# Designing a minibinder against a bacterial nitrogen regulatory protein

Target, a bacterial nitrogen regulatory protein: MFPEGFIDPQRILCGVEISSKKRSLEMLGGLFAATDSGLSQDMVFDALLQRERLGSTGLGRGIALPHARMAQIKRAVGAFIQTTQGVDFDAIDNQPVDLAFAMLVPEEATEEHLQLLSKLASLFGDKTFCDRLRQCRSPDEVIELIQQPSPEPSQQ

Starting binder: MSIFEKILKKAKRKFDELKKKFGGDNEILKRLFIMILIDDFEDAFRKGLVSEEELEEFKKRLRKF

Co-folded model of the target and the binder:
Amino acid sequence: MFPEGFIDPQRILCGVEISSKKRSLEMLGGLFAATDSGLSQDMVFDALLQRERLGSTGLGRGIALPHARMAQIKRAVGAFIQTTQGVDFDAIDNQPVDLAFAMLVPEEATEEHLQLLSKLASLFGDKTFCDRLRQCRSPDEVIELIQQPSPEPSQQ
Amino acid sequence: MSIFEKILKKAKRKFDELKKKFGGDNEILKRLFIMILIDDFEDAFRKGLVSEEELEEFKKRLRKF
Repeated sequence: MFPEGFIDPQRILCGVEISSKKRSLEMLGGLFAATDSGLSQDMVFDALLQRERLGSTGLGRGIALPHARMAQIKRAVGAFIQTTQGVDFDAIDNQPVDLAFAMLVPEEATEEHLQLLSKLASLFGDKTFCDRLRQCRSPDEVIELIQQPSPEPSQQ
Repeated sequence: MSIFEKILKKAKRKFDELKKKFGGDNEILKRLFIMILIDDFEDAFRKGLVSEEELEEFKKRLRKF
């Protein structure tokens, strides 16, 4: 479903106590840096923030898809946090965000970037799936849910 | 055709292709289109095809309801 190395338990946190969008992006930056010695938390945070300032990545219903292009990235990588309370992401529906799946992509990746965003949006657009994610207590539980086949096909 | 109109048309094509694969229209898909459009403007800005003033005007137009 997702490219090799895109999902990694070392880049997943459940039940995080974070109160702001800035701190959410800082924490996500740290997750990416933890598995790539060529990245720093501040480097990734700045990239995520730069994109976020162009327009919120809050999709609604408690979901955000922070993302950025970075020259240092050779293959798309993802990170995920689930927060204990909603965080103001300036989402279009004005609902706070408690599920944030971030990704970094190579600067030249235009079609791959869109395919990944589309897959993530489709997955997180399922309310039942998101409710189950909110109950996960470990990265392994999150990965099991993300890698499951869709539980219900959509005809519409 | 202006650079704004070219980017909008390109983003709409990308979205229309993605929509064919998902089937059905929903609120998340509409929000995904806006995200694609913003990403395309950022890419154009990074490539020097769009000025900072043009990017700010684009953002202003997107925020009006």

All structures and binding outcomes below were computed from models of the complex, not measured.

## Helix 2 and the loop before it

The model predicted that K21Y+F22Y+D39T greatly weakened the interface. In the starting binder, the first reference, Asp39 on helix 2 formed a salt bridge with target Arg51 and hydrogen bonds with His67 and His113. Binder Phe22 rested on target Ser118 and Ser122, and Lys21 only grazed Gln115. Threonine lacks the charge that suited Arg51, but the mutant could not be placed reliably, so the cause remained open.

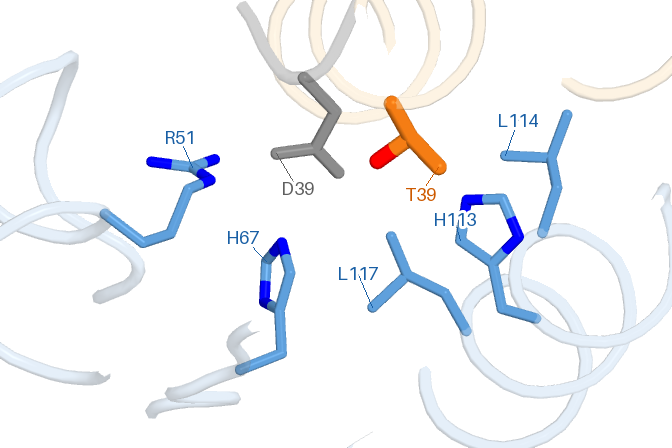
D39T near target Arg51, His67 and His113, with the old side chain gray, the new one orange and target residues blue. Here and below, any dashes link polar atoms that lie close in one sampled model; the text follows the consensus of the predictions, so the two can differ.

The binder carrying G23K+D25T+M35I outperformed the reference in predicted binding. In the loop, where neither original residue had a steady contact, Lys23 and Thr25 brushed target Ser122 and Arg61, respectively. Binder Met35 had lain against target Thr57, Leu59, His67 and Leu117, whereas the shorter Ile35 kept only Thr57. Binder Leu32 also lost target Ser118. These contacts did not explain the gain, but the mutant became the reference.

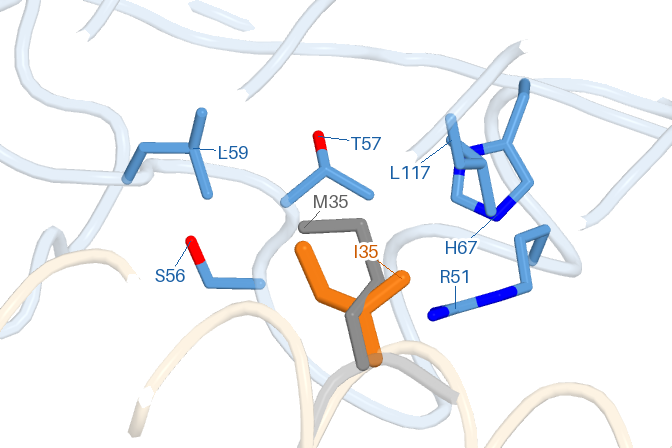
M35I beside target Thr57, Leu59, His67 and Leu117.

For the R31N mutant, predicted affinity held about steady. Like the arginine, binder Asn31 packed against target Leu59 and Ile92. It added a hydrogen bond to the Leu59 backbone, and binder Ile34 also reached Ile92. A long, positive side chain therefore seemed dispensable here. The reference was unchanged.

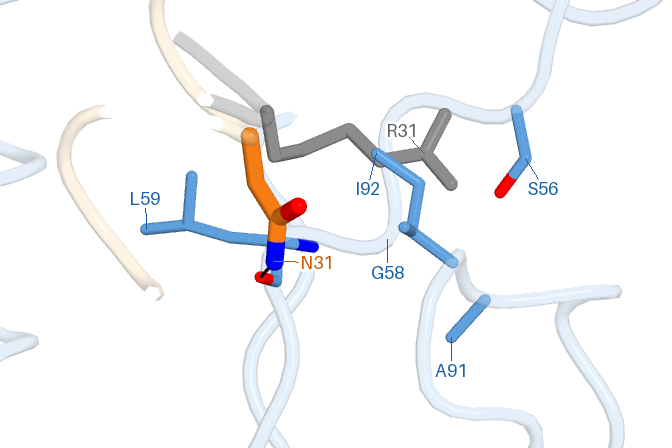
R31N with target Leu59 and Ile92.

Introduced into the reference, F22Y+R31L+R46M was a large setback for predicted binding. Binder Leu31 preserved the packing on target Leu59 and Ile92, but Tyr22 kept only Ser122 of the Ala121 and Ser122 pair that phenylalanine had covered. Farther along helix 2, uncharged Met46 gave up arginine's salt bridge with target Glu107, and Ile35 left target Thr57. Any of these losses could have contributed.

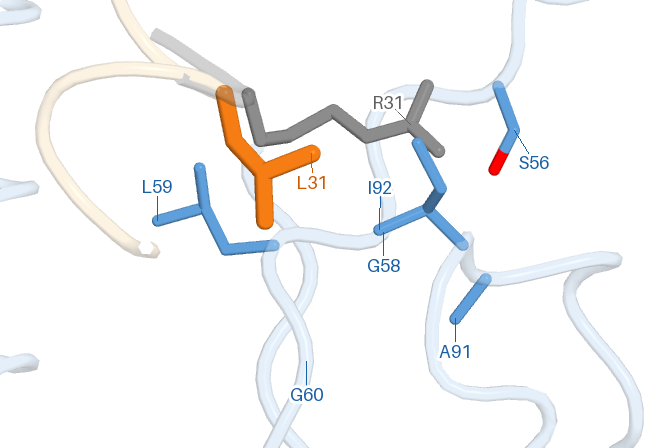
R31L next to target Leu59 and Ile92.

According to the model, K14E+I35P+D39S severely weakened the interface. The binder adopted a different pose. On helix 1, position 14 traded packing on target Leu114 for a hydrogen bond to Ser118, while Pro35 met Arg51 and Leu54 instead of Thr57. Binder Ser39 merely grazed target Arg69, abandoning Arg51 and both histidines. Proline cannot donate a backbone hydrogen bond, so it may have disturbed helix 2 just as the aspartate's anchoring was removed.

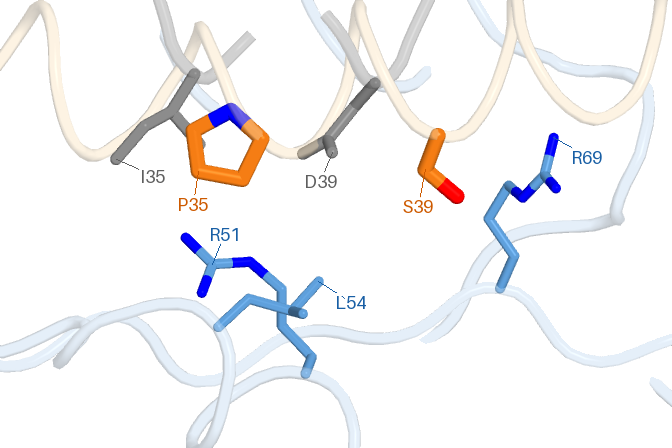
I35P and D39S near target Arg51, Leu54 and Arg69, with the old binder laid onto the new pose.

With D39L+R46K+L55F, the binder fell far short of the reference in predicted binding, and no trustworthy pose emerged. Lysine retained the charge that had paired binder Arg46 with target Glu107, and phenylalanine enlarged a helix 3 residue that had touched target Leu54. Leucine at 39 could supply neither a salt bridge to target Arg51 nor side-chain hydrogen bonds to the histidines, making it a plausible but unproven cause.

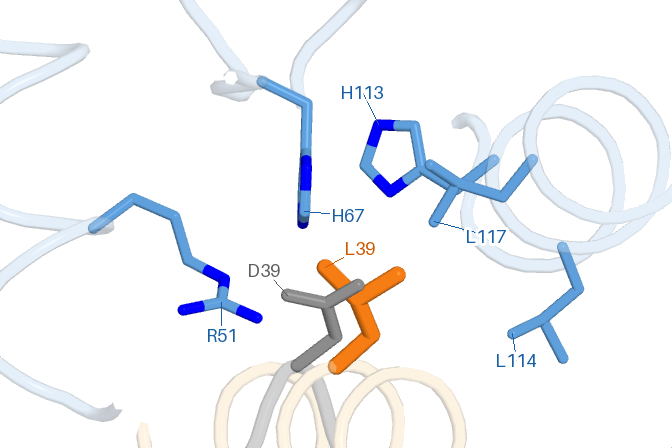
D39L among target Arg51, His67 and His113.

## The flanking helices and their neighbors

For the E17R+L18I+I28Q mutant, predicted affinity improved. On helix 1, Glu17 had made no lasting contact, but Arg17 formed a salt bridge with target Glu111. Binder Ile18 kept leucine's packing on target Leu114 and added Ser118. Early in helix 2, Gln28 retained isoleucine's contact with target Leu59 and exchanged Gly125 for a hydrogen bond to the Gly60 backbone. Binder Phe22 took over Gly125, and Thr25 settled against target Arg61. The new polar pairings may have helped, and all three mutations were carried forward.

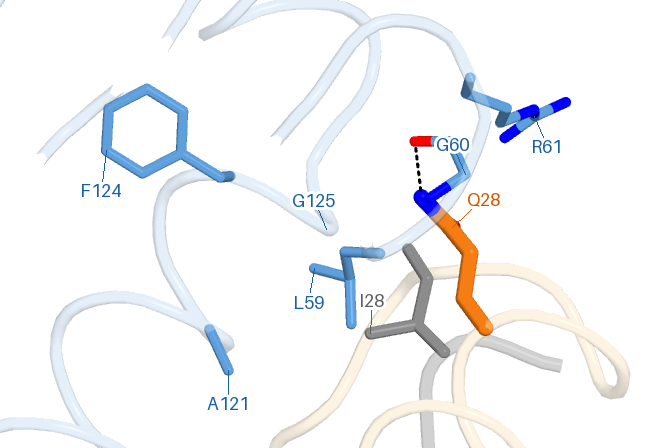
I28Q with target Leu59, Gly60 and Gly125.

On its own, K59S was an improvement for predicted binding. Both lysine and serine at this helix 3 position packed against target Leu54, and the new contacts arose elsewhere. Binder Leu55 packed on Leu54, Arg63 hydrogen-bonded to the backbone of target Arg53, and Arg46 lay against target Arg69. A smaller, uncharged side chain perhaps let helix 3 settle closer to this arginine-bearing target helix. This mutant became the reference.

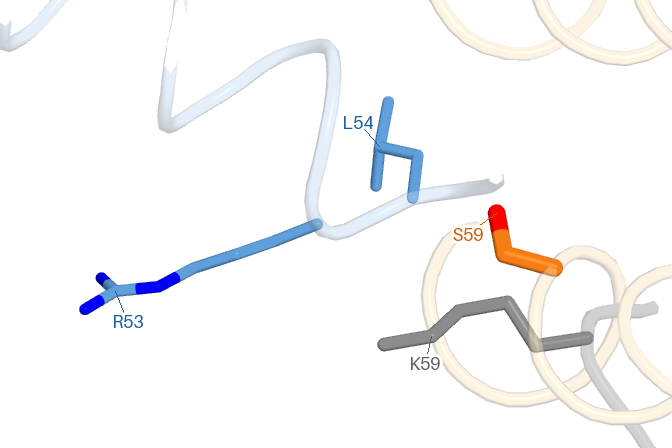
K59S beside target Arg53 and Leu54.

The model indicated that K6R+A44L+R46K weakened the interface. Binder positions 6 and 44 had no steady target contact before or after. Lys46 preserved the salt bridge with target Glu107 but lost arginine's packing on Arg69 and hydrogen bond to its backbone. Binder Phe22 also left target Gly125. Although binder Asp43 gained a salt bridge with Arg69, and the Lys21 backbone bonded to target Ser122, the mutant was set aside.

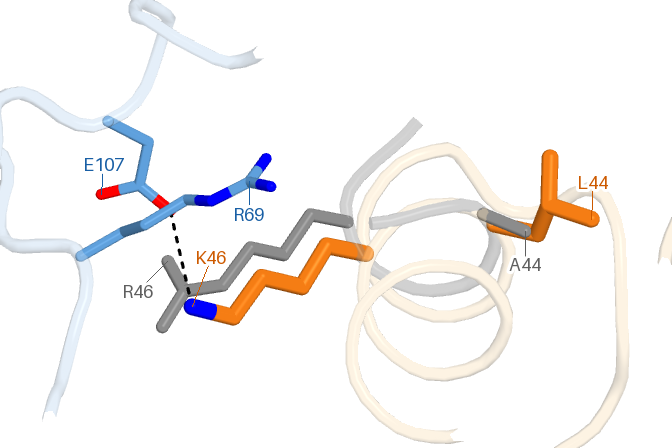
R46K and A44L, with target Arg69 and Glu107.

The binder bearing K21M+F22L+R63K underperformed the reference in predicted binding. Position 21 only skimmed target Ser122 with either side chain. Binder Leu22 lay on target Ser118 and Ser122 rather than on phenylalanine's partners, Ala121 and Gly125. On helix 3, Arg63 had hydrogen-bonded to the backbone of target Arg53 and Leu54 and packed on Leu54 and Gly55, whereas lysine scarcely reached them. Keeping the charge apparently did not replace the reach and bonding of the guanidinium group.

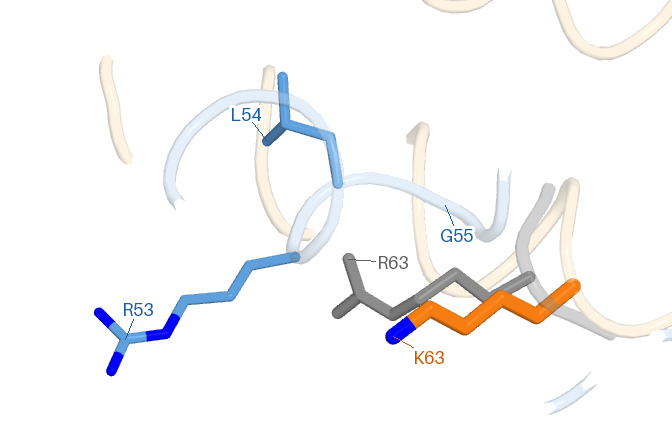
R63K near target Arg53, Leu54 and Gly55.

For K23G+T25D+Q28I, which restored three starting residues, predicted affinity declined. Binder Lys23 had by now formed a salt bridge with target Asp126, which glycine could not make. Ile28 kept target Leu59 but lost Arg61 and the hydrogen bond to the Gly60 backbone. Binder Phe22 and Arg46 lost packing on target Gly125 and Arg69, respectively. A salt bridge from binder Asp25 to target Arg61 and a hydrogen bond from Lys21 to Gln115 evidently did not compensate, so the reference stood.

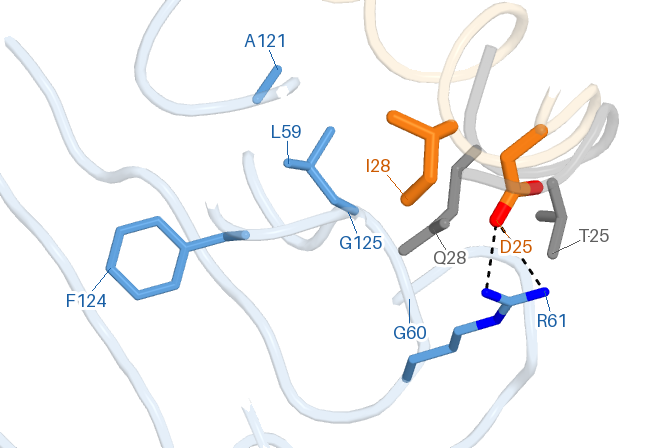
Q28I and T25D with target Leu59, Gly60 and Arg61.

## The polar center and the surrounding packing

Added to the reference, K23H+D39L+E42V was a major setback for predicted binding. Binder His23 lost the pairing with target Asp126, and Val42 barely reached target Leu54, on which glutamate had packed. Leu39 only brushed target His67, His113 and Leu117, leaving the aspartate's salt bridge and hydrogen bonds unreplaced. Binder Ile35, Arg46 and Leu55 lost contacts too. As with the earlier replacements of Asp39, the result suggested that this polar site favored a carboxylate.

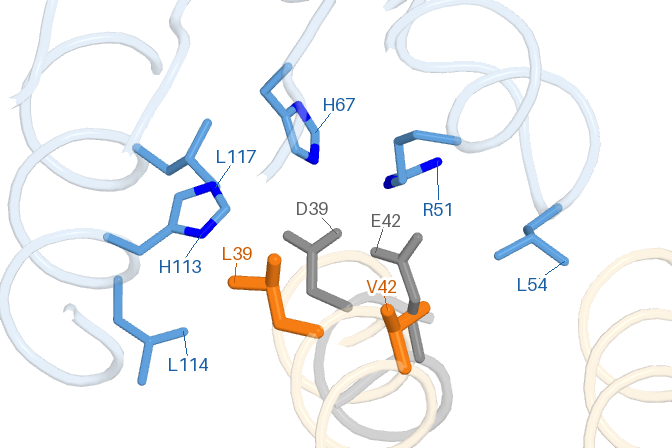
D39L and E42V with target Arg51, Leu54, His67 and His113.

In the model, R17H+G24N+I38F sharply weakened the interface. Binder His17, shorter than arginine and mostly neutral, lost the salt bridge with target Glu111. In the loop, Asn24 bonded to the backbone of target Ala121, where glycine had only grazed Gly125. Binder Phe22 shifted from Ala121 and Gly125 to Ser118, which Ile18 left. Phe38 touched the same target residues as isoleucine had, Arg51, Leu54 and Gly55, so its contacts gave no clear sign that added bulk was responsible.

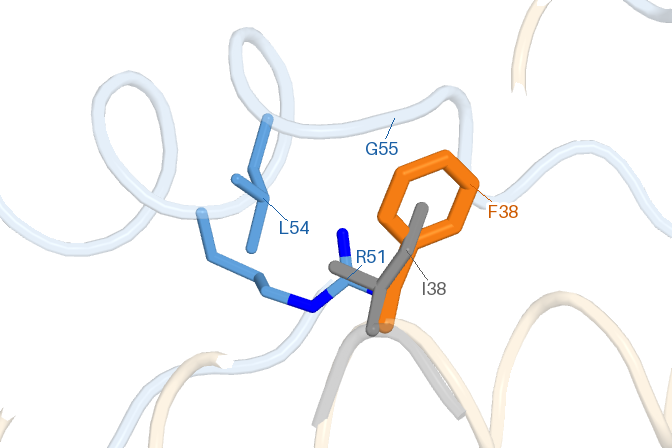
I38F against target Arg51, Leu54 and Gly55.

Carrying R46K alone, the binder roughly matched the reference in predicted binding. Lys46 maintained both the salt bridge with target Glu107 and the hydrogen bond to the Arg69 backbone. As in K6R+A44L+R46K, binder Asp43 paired with Arg69 and Phe22 left target Gly125. Either positive residue thus seemed adequate, and that earlier decline more likely involved K6R or A44L, alone or in combination. The reference kept Arg46.

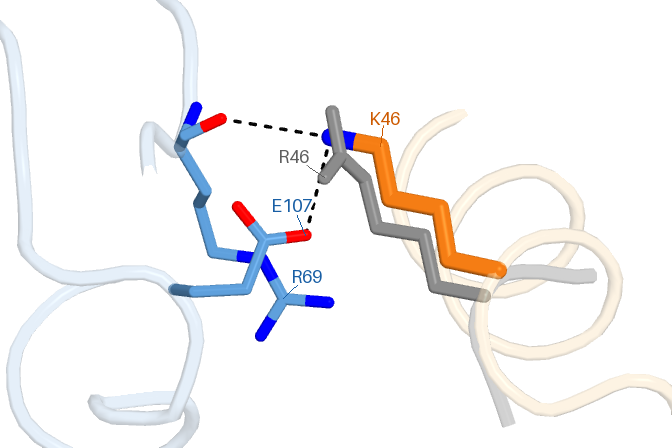
R46K with target Arg69 and Glu107.

For the I18V+F22K+I36M mutant, predicted affinity fell steeply. The smaller binder Val18 hardly touched target Ser118, on which isoleucine had packed. Lys22 made no steady contact in place of the ring on target Ala121 and Gly125, and Met36 on helix 2 exchanged packing on Leu114 for a glancing contact with Leu117. Each mutation loosened contact with the same target helix, suggesting that this surface needed closely fitting nonpolar side chains.

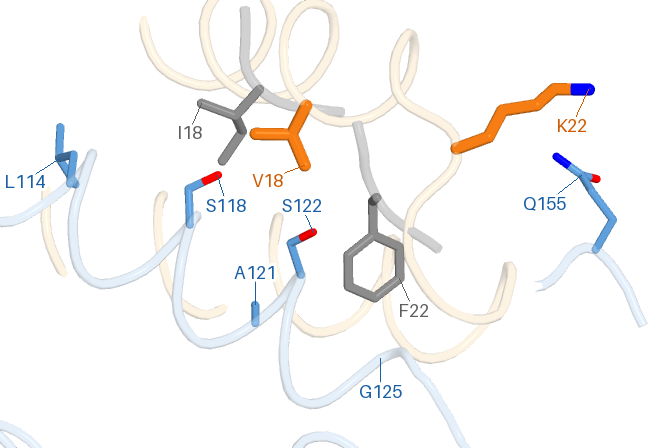
F22K and I18V with target Ser118, Ala121 and Gly125.

In the reference background, E27I+I35D+E42D was a severe setback for predicted binding. Binder Ile27 packed on target Ile92 and Asp93, where glutamate had only grazed Asp93, and Asp42 retained target Leu54. Asp35 formed a salt bridge with target Arg51 but lost isoleucine's packing on Thr57 and its backbone hydrogen bond to Arg51. Despite further contacts from binder Lys30, Arg31 and Asp39, burying a second carboxylate one turn from Asp39 may have cost more than it returned.

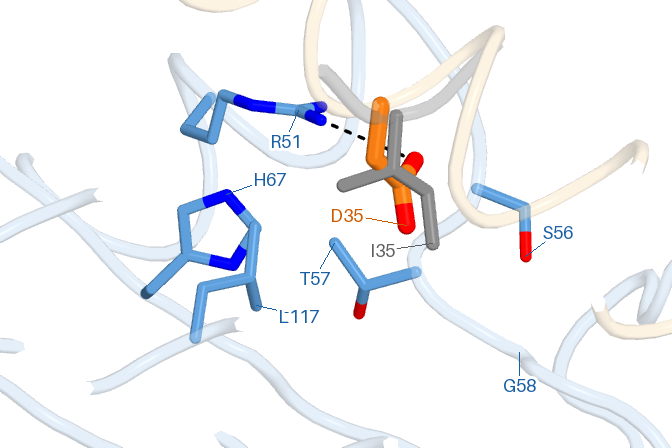
I35D near target Arg51 and Thr57.

## The ends of helices 1 and 3

The model predicted that K21M left the interface about as strong as before. Binder Lys21 had just brushed target Ser122, and Met21 hydrogen-bonded to it through the backbone, which requires no particular side chain. This tolerance suggested that F22L, R63K or both lay behind the decline of K21M+F22L+R63K. The mutation was not retained.

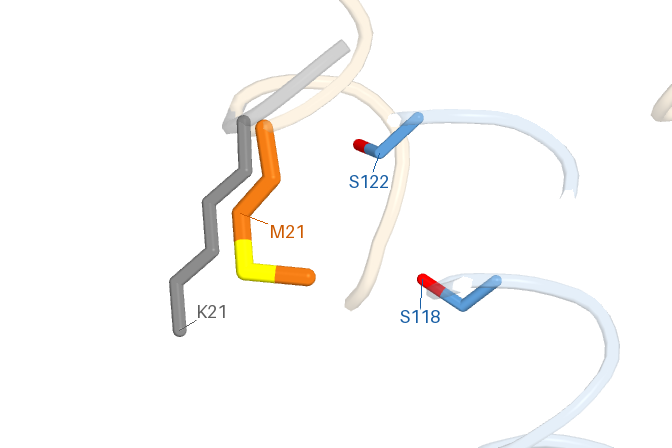
K21M beside target Ser118 and Ser122.

The binder with I18L+S59F+R63M fell well below the reference in predicted binding. Binder Leu18 still packed on target Ser118, and Phe59 on Leu54, but Met63 lost all of arginine's contacts with target Arg53, Leu54 and Gly55. Binder Leu55 left Leu54, while Arg46 lost its bonds to target Glu107 and Arg69 and sat near the like charge of Arg69. Bulk at 59 and the missing hydrogen-bond donor at 63 may together have unseated this side of the binder.

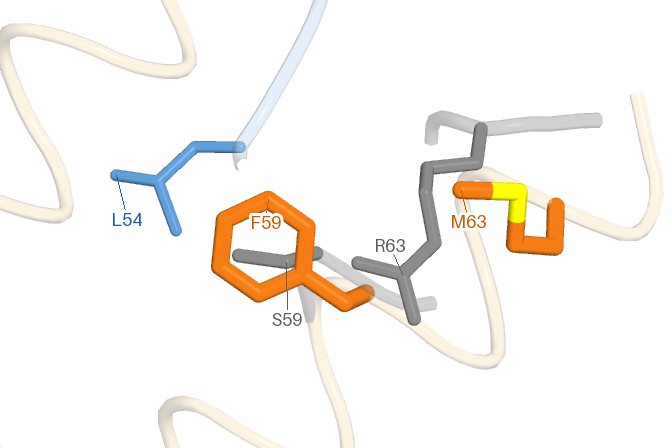
R63M and S59F near target Leu54, with the old binder laid onto the new pose.

## What the target wants from a binder

The best design combined G23K+D25T+M35I, E17R+L18I+I28Q and K59S. It was predicted to bind far better than the starting binder, with a confidently modelled interface.

Final binder: MSIFEKILKKAKRKFDRIKKKFKGTNEQLKRLFIIILIDDFEDAFRKGLVSEEELEEFSKRLRKF

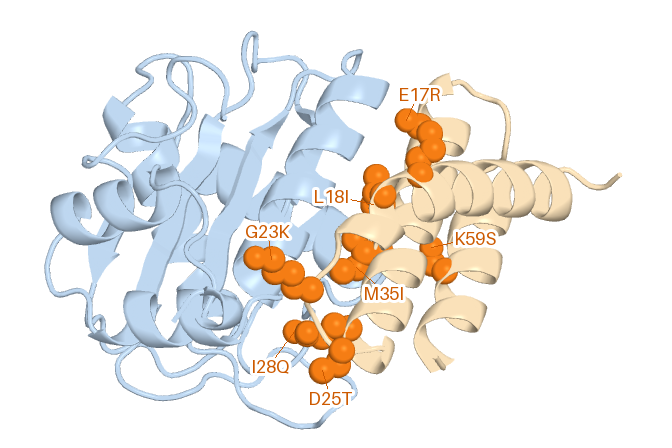
The final complex, with the target pale blue, the binder pale orange and side chains that differ from the start as orange spheres.

At the center, the predictions favored binder Asp39, facing target Arg51, His67 and His113. Around it they favored nonpolar packing: binder Ile35 on target Thr57, Ile38 and Leu55 on Leu54, and Ile18, Phe22, Leu32 and Ile36 along the target helix from Leu114 to Gly125.

At the edges, they favored positive binder residues opposite target acids: Arg17 for Glu111, Lys23 for Asp126, and arginine or lysine at 46 for Glu107. The target's backbone offered further hydrogen bonds, at Gly60 for binder Gln28 and at Arg53 and Leu54 for binder Arg63. Small, uncharged serine suited binder position 59, while 21 tolerated methionine and 31 asparagine.

The predictions argued against replacing binder Asp39, Phe22 or Arg63, and against proline or aspartate at 35 and a bulky ring at 59. These warnings came from combined mutations, so they were less certain than the single-mutation results at positions 21, 31, 46 and 59.